The binder covers a largely helical surface of the DUF6362 domain-containing protein from Rhizorhabdus sp., where tryptophans and aliphatic side chains form a hydrophobic patch bordered by acidic and basic residues. The target sequence shown may be a single domain of that protein.

Target: MITEAEEAMLWLRWLEKDDAQIVWLRANRTPWKKICWEVGLSRPAANRHWQYGIAVITWRLNGRAPSAKRSRRFVVENADRLSRKIVM

Starting design, an 88-residue minibinder: NAEDDAERAKNQEKLLKKFLRRLRRIAKKKKSPKLKREAEQMASIVQKQLSKLQTLRRNGVRASKRTLARGSKIIRDAITAILDLAFQ

The two are predicted to dock like this:
């Protein structure tokens, strides 16, 4: 049996390092201004990392990993469209 | 296509059931009335979408693309809430 925090940490392990850092900071309710300063990104860039991280978690929870051949935009836009065609 | 939409609806049901159980467990464990309310509010949103999908499936009715798009947003919101609450 695992705690909610332990499960959340397992979800974060699916993510690229930079994405996981931003998702983790948001999960700890870190203000965007502080996140942007800490990671050296603009607010829109940091937000794109966060959105992608959430999308990857969605794909993984549906038993899929995003293909390395797909753009990050495609992964975000199709996280909930889990047909075999889209994943492949 | 209709087959892709049917599979998408099935996947949404699977995820929403998982999130509902997790959010209810979080709500039981939290001592803060504010955090408890946050978990319960998200659980209610998840429950309503899950019930809609279950009713459509039981009646042999395909979920519309609008319903599926709403479900996709709810899934992202649920992941966000679970991550946020797991570290509080």
């Amino acid at each position: 049996m695992i705690t909610e925090a332990e499960e959340a940490m397992l979800w974060l392990r699916w993510l690229e390092k930079d994405d996981a850092q931003i998702v983790w900071l948001r999960a700890n309710r870190t203000p965007w201004k502080k996140i942007c300063w800490e990671v050296g990104l603009s607010r829109p860039a940091a937000n794109r990392h966060w959105q992608y991280g959430i999308a990857v978690i969605t794909w993984r929870l549906n038993g899929r990993a995003p293909s390395a051949k797909r753009s990050r935009r495609f992964v975000v836009e199709n996280a909930d469209r889990l047909s075999r065609k889209i994943v492949m | 296509n209709a087959e892709d939409d049917a599979e998408r609806a099935k996947n949404q049901e699977k995820l929403l059931k998982k999130f509902l159980r997790r959010l209810r467990r979080i709500a039981k464990k939290k001592k803060s009335p504010k955090l408890k309310r946050e978990a319960e509010q998200m659980a209610s949103i998840v429950q309503k979408q899950l019930s809609k999908l279950q009713t459509l499936r039981r009646n042999g009715v395909r979920a519309s693309k609008r319903t599926l798009a709403r479900g996709s947003k709810i899934i992202r919101d649920a992941i966000t809430a679970i991550l946020d609450l797991a570290f509080q």

All structures here are computed, and every verdict on binding comes from a predicted score for the interface rather than a measurement.

At the start, the binder's helix 3 lays I79, I82 and L83 against target W11, and F87 in the following loop meets target A8, M9, W24 and A27. Helix 1 runs from the target loop around D80, past L61, to the acidic pair E4 and E7.

## Round 1: D84M

With D84M in helix 3, predicted binding is stronger. The aspartate forms a salt bridge with target R29, whereas methionine gives up the charge pair, stays against R29 and also reaches target A27. The added nonpolar contact may make up for the lost bridge. The edit is carried forward.

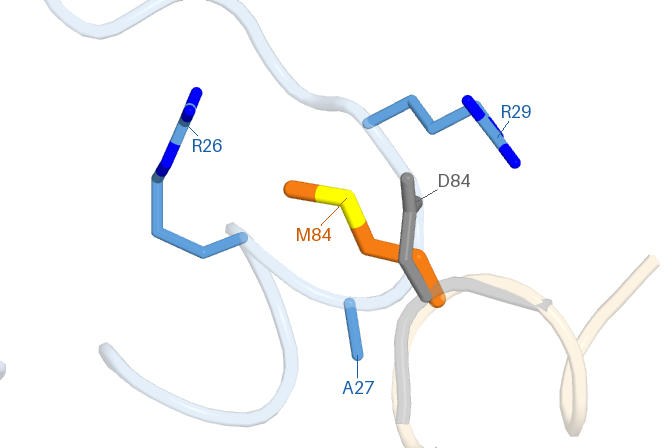
D84M beside target R26, A27 and R29, with the old side chain gray, the new one orange and target residues blue. Each close-up shows one of several predicted models, with close polar atoms joined by dashes; only those that persist from model to model count as bonds in the text.

## Round 2: R8Q

R8Q in helix 1 comes out ahead in the prediction and is kept. Arginine pairs with target D80 but also lies close to the positive R81. Glutamine hydrogen-bonds to D80 and still touches R81, which suggests that it relieves repulsion while preserving a polar link.

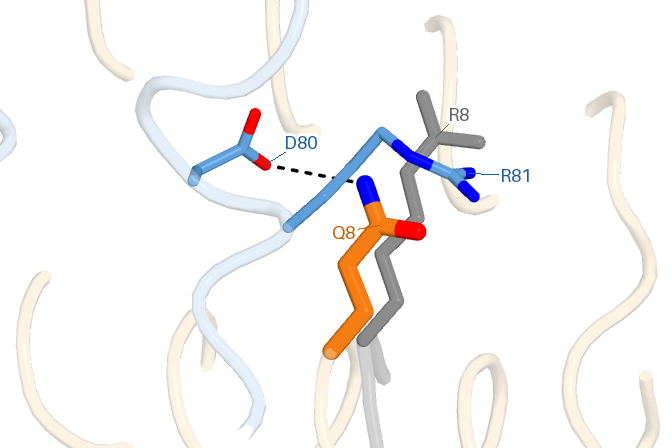
R8Q with target D80 and R81.

## Round 3: R22Y

R22Y in helix 1 is predicted to be tolerated, without gain. The salt bridge to target E7 becomes a hydrogen bond, and the ring rests against target E4 and E7. Binder K18 takes up a bridge to E7, possibly evening out the exchange. R22 stays.

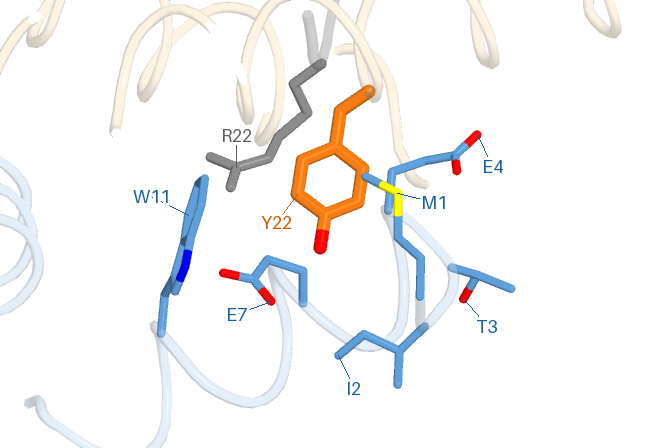
R22Y with target residues including E4, E7 and W11.

## Round 4: D4G

D4G, early in helix 1, is inferior by the score and is dropped. Aspartate only grazes target S83 and K85, and glycine only grazes R81, so these contacts explain little. Glycine's flexibility may loosen the start of the helix.

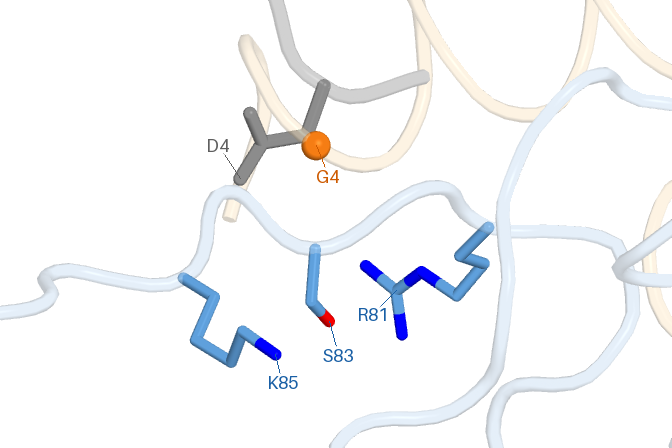
D4G near target R81, S83 and K85.

## Round 5: D4T

D4T leaves predicted affinity about level with the best design so far, which keeps D4. Threonine, like glycine, trades faint contact with target S83 and K85 for faint contact with R81. Losing the acid is therefore unlikely to explain glycine's result.

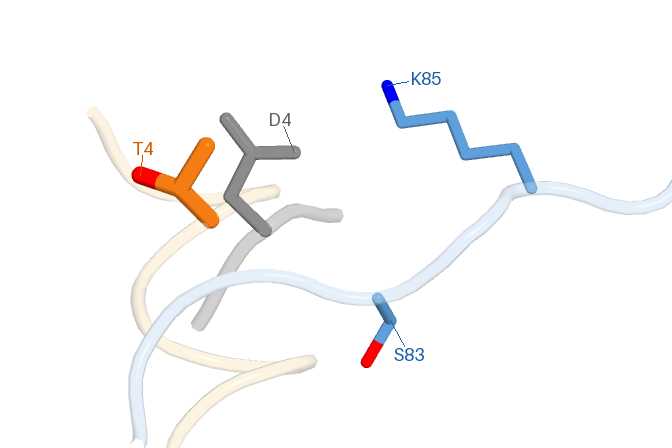
D4T near target S83 and K85.

## Round 6: L83Y

L83Y in helix 3 is predicted to be damaging. Leucine sits against target A8 and W11. Tyrosine keeps both, hydrogen-bonds to the A8 backbone and reaches target L12, V23, A27, I54 and I57. Despite the wider contact, the ring may crowd this hydrophobic pocket or bury its hydroxyl at a cost. L83 remains.

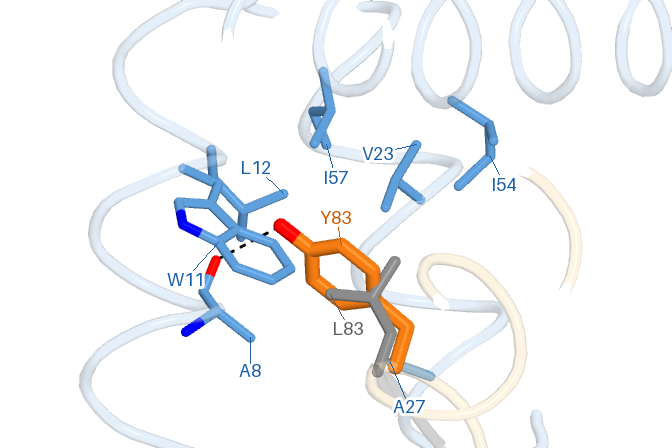
L83Y among target A8, W11, L12, V23, A27, I54 and I57.

## Round 7: I26N

I26N in helix 1 makes little difference to the prediction and is not adopted. Isoleucine's packing against target E4 gives way to a hydrogen bond, while binder K29 loses its salt bridge to that glutamate. The gain and losses may cancel.

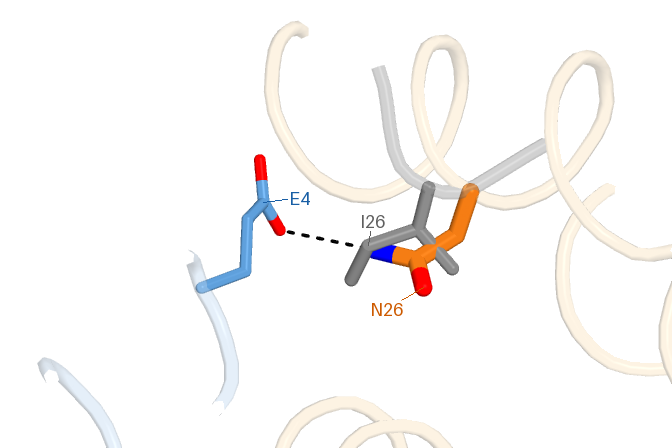
I26N beside target E4.

## Round 8: Q8M

Predicted binding holds steady with Q8M. Methionine loses the hydrogen bond to target D80, but lies along R81 and S83 and bonds to S83 through its own backbone. The D80 bond thus appears replaceable when the side chain stays neutral. Q8 is retained.

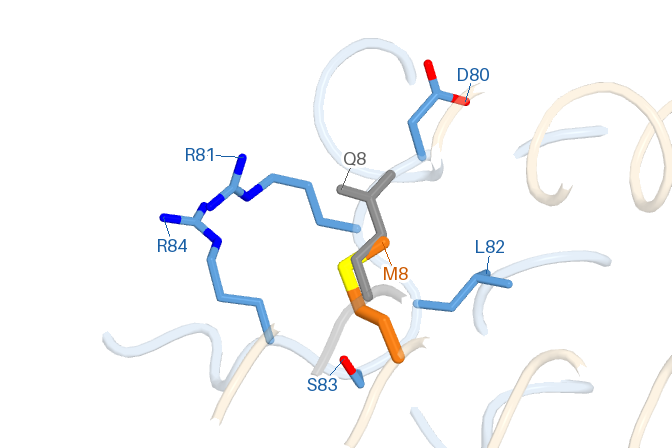
Q8M with target D80, R81, L82, S83 and R84.

## Round 9: A86P

Predicted affinity decreases with A86P at the end of helix 3, so alanine stays. Proline keeps the contact with target E4 and adds A5, but binder I79 loses target L61 and binder T80 loses W50. Lacking an amide hydrogen, proline may distort the helix and shift its seating.

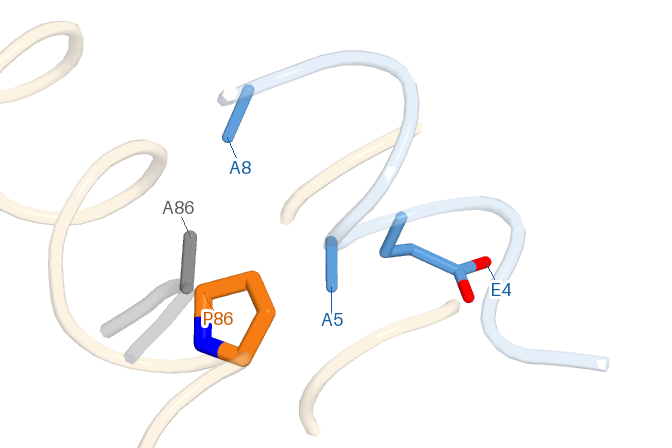
A86P with target E4, A5 and A8.

## Round 10: M84I

M84I comes out behind in the prediction and is discarded. In the best design so far, methionine touches target R26 and A27. Isoleucine meets only R29, and binder T80 leaves target W50. A side chain branched next to the backbone may fit this helical site poorly.

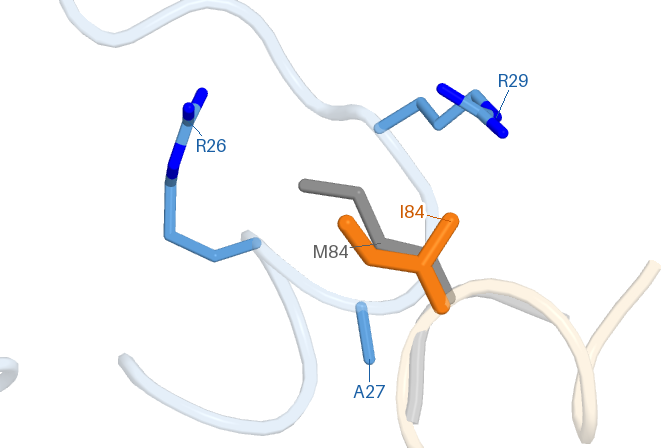
M84I beside target R26, A27 and R29.

## Round 11: S72N

S72N in helix 3 is about equal by the score, and serine stays. Serine hydrogen-bonds to target D80, while asparagine bonds to that residue's backbone and rests against it. There seems to be room for a slightly larger neutral group.

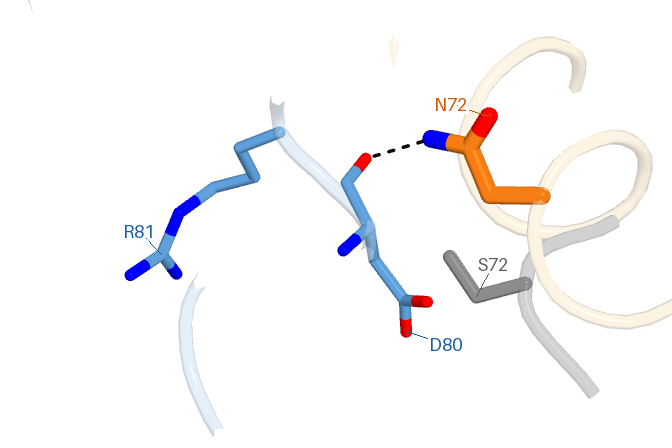
S72N with target D80 and R81.

## Round 12: S72R

With S72R, predicted binding is much weaker, and the edit is rejected. Like asparagine, arginine touches target D80 and bonds to its backbone, but it also brings a positive charge near target R81. Repulsion, perhaps compounded by bulk, is a plausible cause.

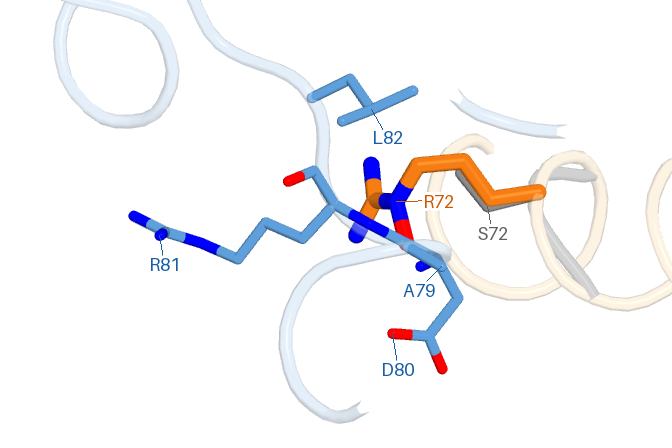
S72R with target A79, D80, R81 and L82, the old binder superimposed on the new pose.

## Round 13: Q8K

Q8K is far inferior by the score, so glutamine remains. Lysine lies against target D80 and R81 without glutamine's hydrogen bond. Since methionine also loses that bond at no evident cost, the likelier problem is positive charge beside R81, as with the original arginine.

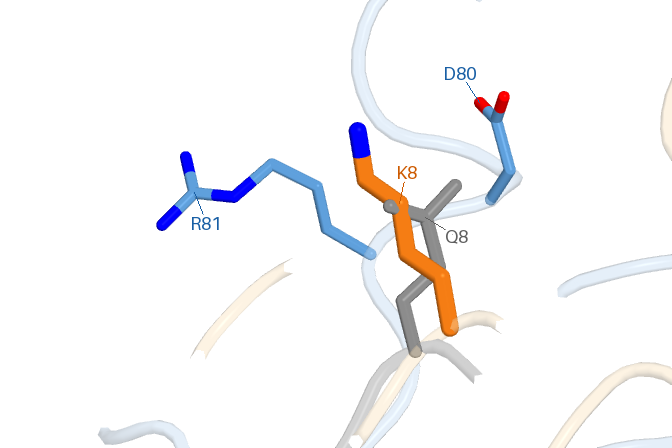
Q8K with target D80 and R81.

## Round 14: R22M and I26L

Together, R22M and I26L in helix 1 are predicted to be advantageous, and both are carried forward. Methionine gives up arginine's salt bridge to target E7 and settles against E4, E7 and W11, while leucine touches E4 as isoleucine does. Binder K18 now pairs with E7, and binder F19 gains contact with W11. Fuller nonpolar cover of the tryptophan may account for the gain, but neither edit is tested alone.

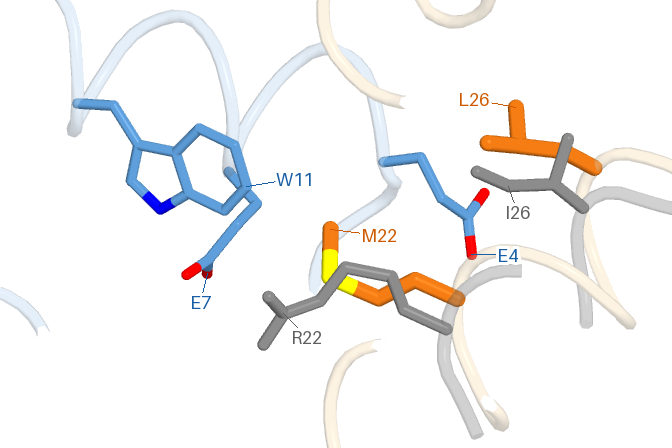
R22M and I26L with target E4, E7 and W11.

## Round 15: D4E

D4E ties roughly with the best design so far in the prediction and is not kept. Aspartate now rests on target S83, whereas glutamate only brushes S83 and K85. This peripheral contact appears to matter little.

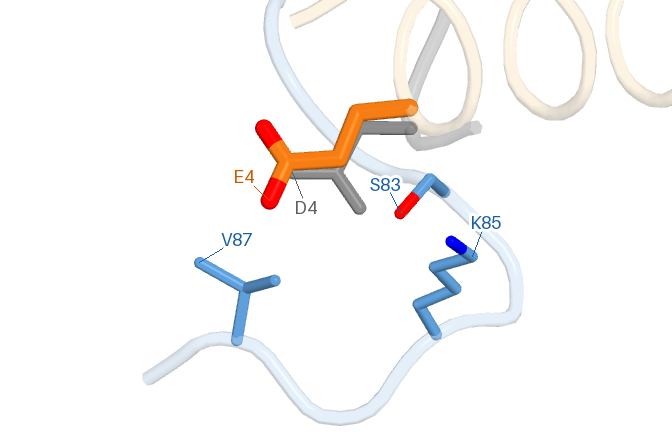
D4E near target S83, K85 and V87.

## Round 16: M84N

M84N is predicted to be tolerated but brings no benefit, so M84 stays. Methionine at this stage lies against target R29 and hydrogen-bonds to it through the binder backbone. Asparagine keeps only the backbone bond, suggesting that the side-chain packing is dispensable in this design.

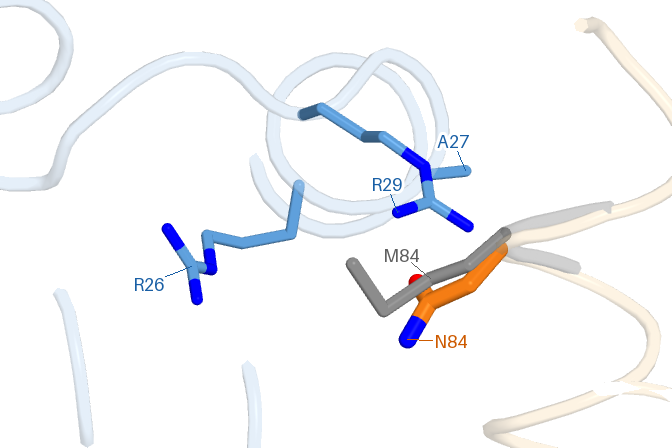
M84N beside target R26, A27 and R29.

## Round 17: Q8H and N11S

Q8H and N11S in helix 1 leave predicted binding essentially unchanged, and neither is adopted. Histidine preserves glutamine's hydrogen bond to the target D80 backbone and adds contact with L82. At binder position 11, asparagine skims target N62, and serine skims N62 and L82. The separate effects of the two edits are unknown.

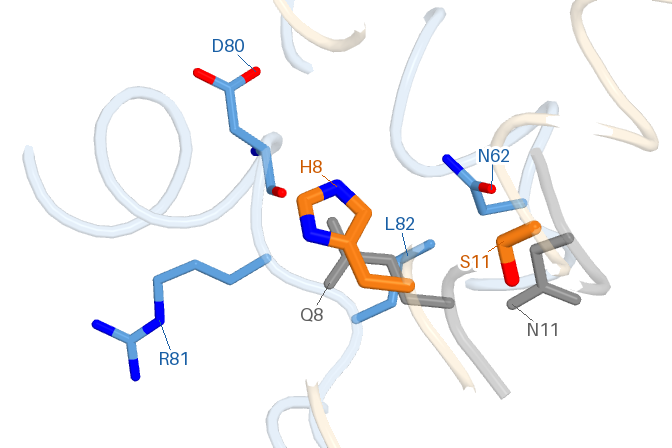
Q8H and N11S with target N62, D80, R81 and L82.

## Round 18: M84E

Predicted affinity hardly moves with M84E, and methionine is retained. Glutamate keeps the backbone hydrogen bond to target R29 but loses the packing, and no salt bridge appears. An acid is acceptable here, so charge removal alone is a doubtful explanation for round 1. The contacts do not fully explain this position's preferences.

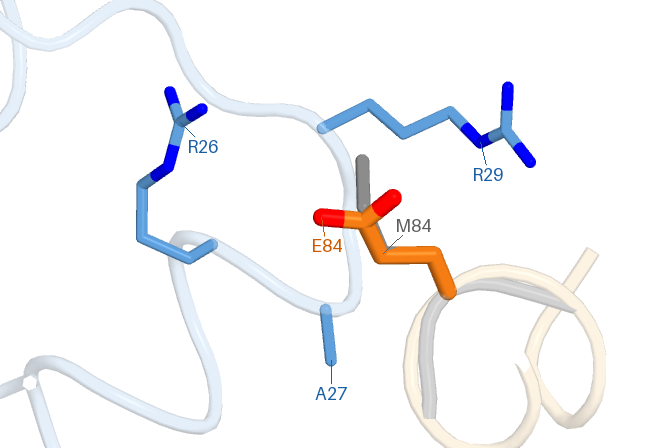
M84E beside target R26, A27 and R29.

## The resulting design

The overall best design comes from round 14 and carries R8Q, R22M, I26L and D84M. Its predicted binding is much stronger than that of the start, and its interface is modelled with confidence.

Final sequence: NAEDDAEQAKNQEKLLKKFLRMLRRLAKKKKSPKLKREAEQMASIVQKQLSKLQTLRRNGVRASKRTLARGSKIIRDAITAILMLAFQ

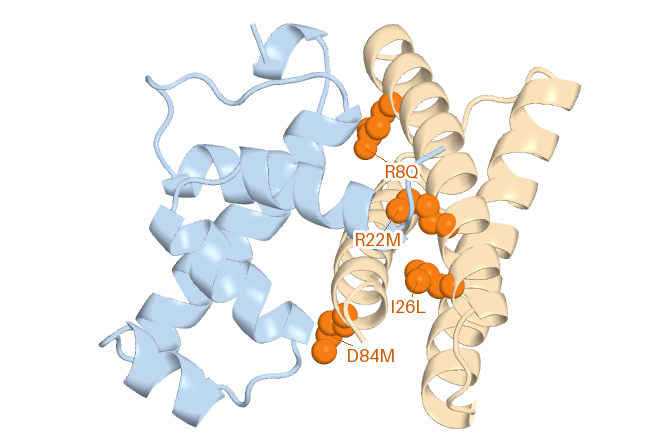
The whole final complex, with the target pale blue, the binder pale orange and side chains that differ from the start as orange spheres.

## What the target wants

The predictions favor a hydrophobic center, with binder F19, M22, I79, I82 and L83 around target W11, and F87 against the neighboring patch that includes target A8 and W24. Most of these roles are read from the structure and are untested by edits. Position 83 prefers leucine to tyrosine. Methionine at 22 and leucine at 26 are favored as a pair, while binder K18, R25 and K29 supply salt bridges to target E7 and E4.

Near target D80 and R81, the predictions favor neutral side chains: glutamine or methionine at binder position 8, and serine or asparagine at 72. At position 84, methionine is preferred to aspartate and isoleucine, though asparagine and glutamate match it in the final design. The choices to avoid, by these predictions, are above all positive charge at 8 or 72, and also helix-disrupting residues such as glycine at 4 and proline at 86.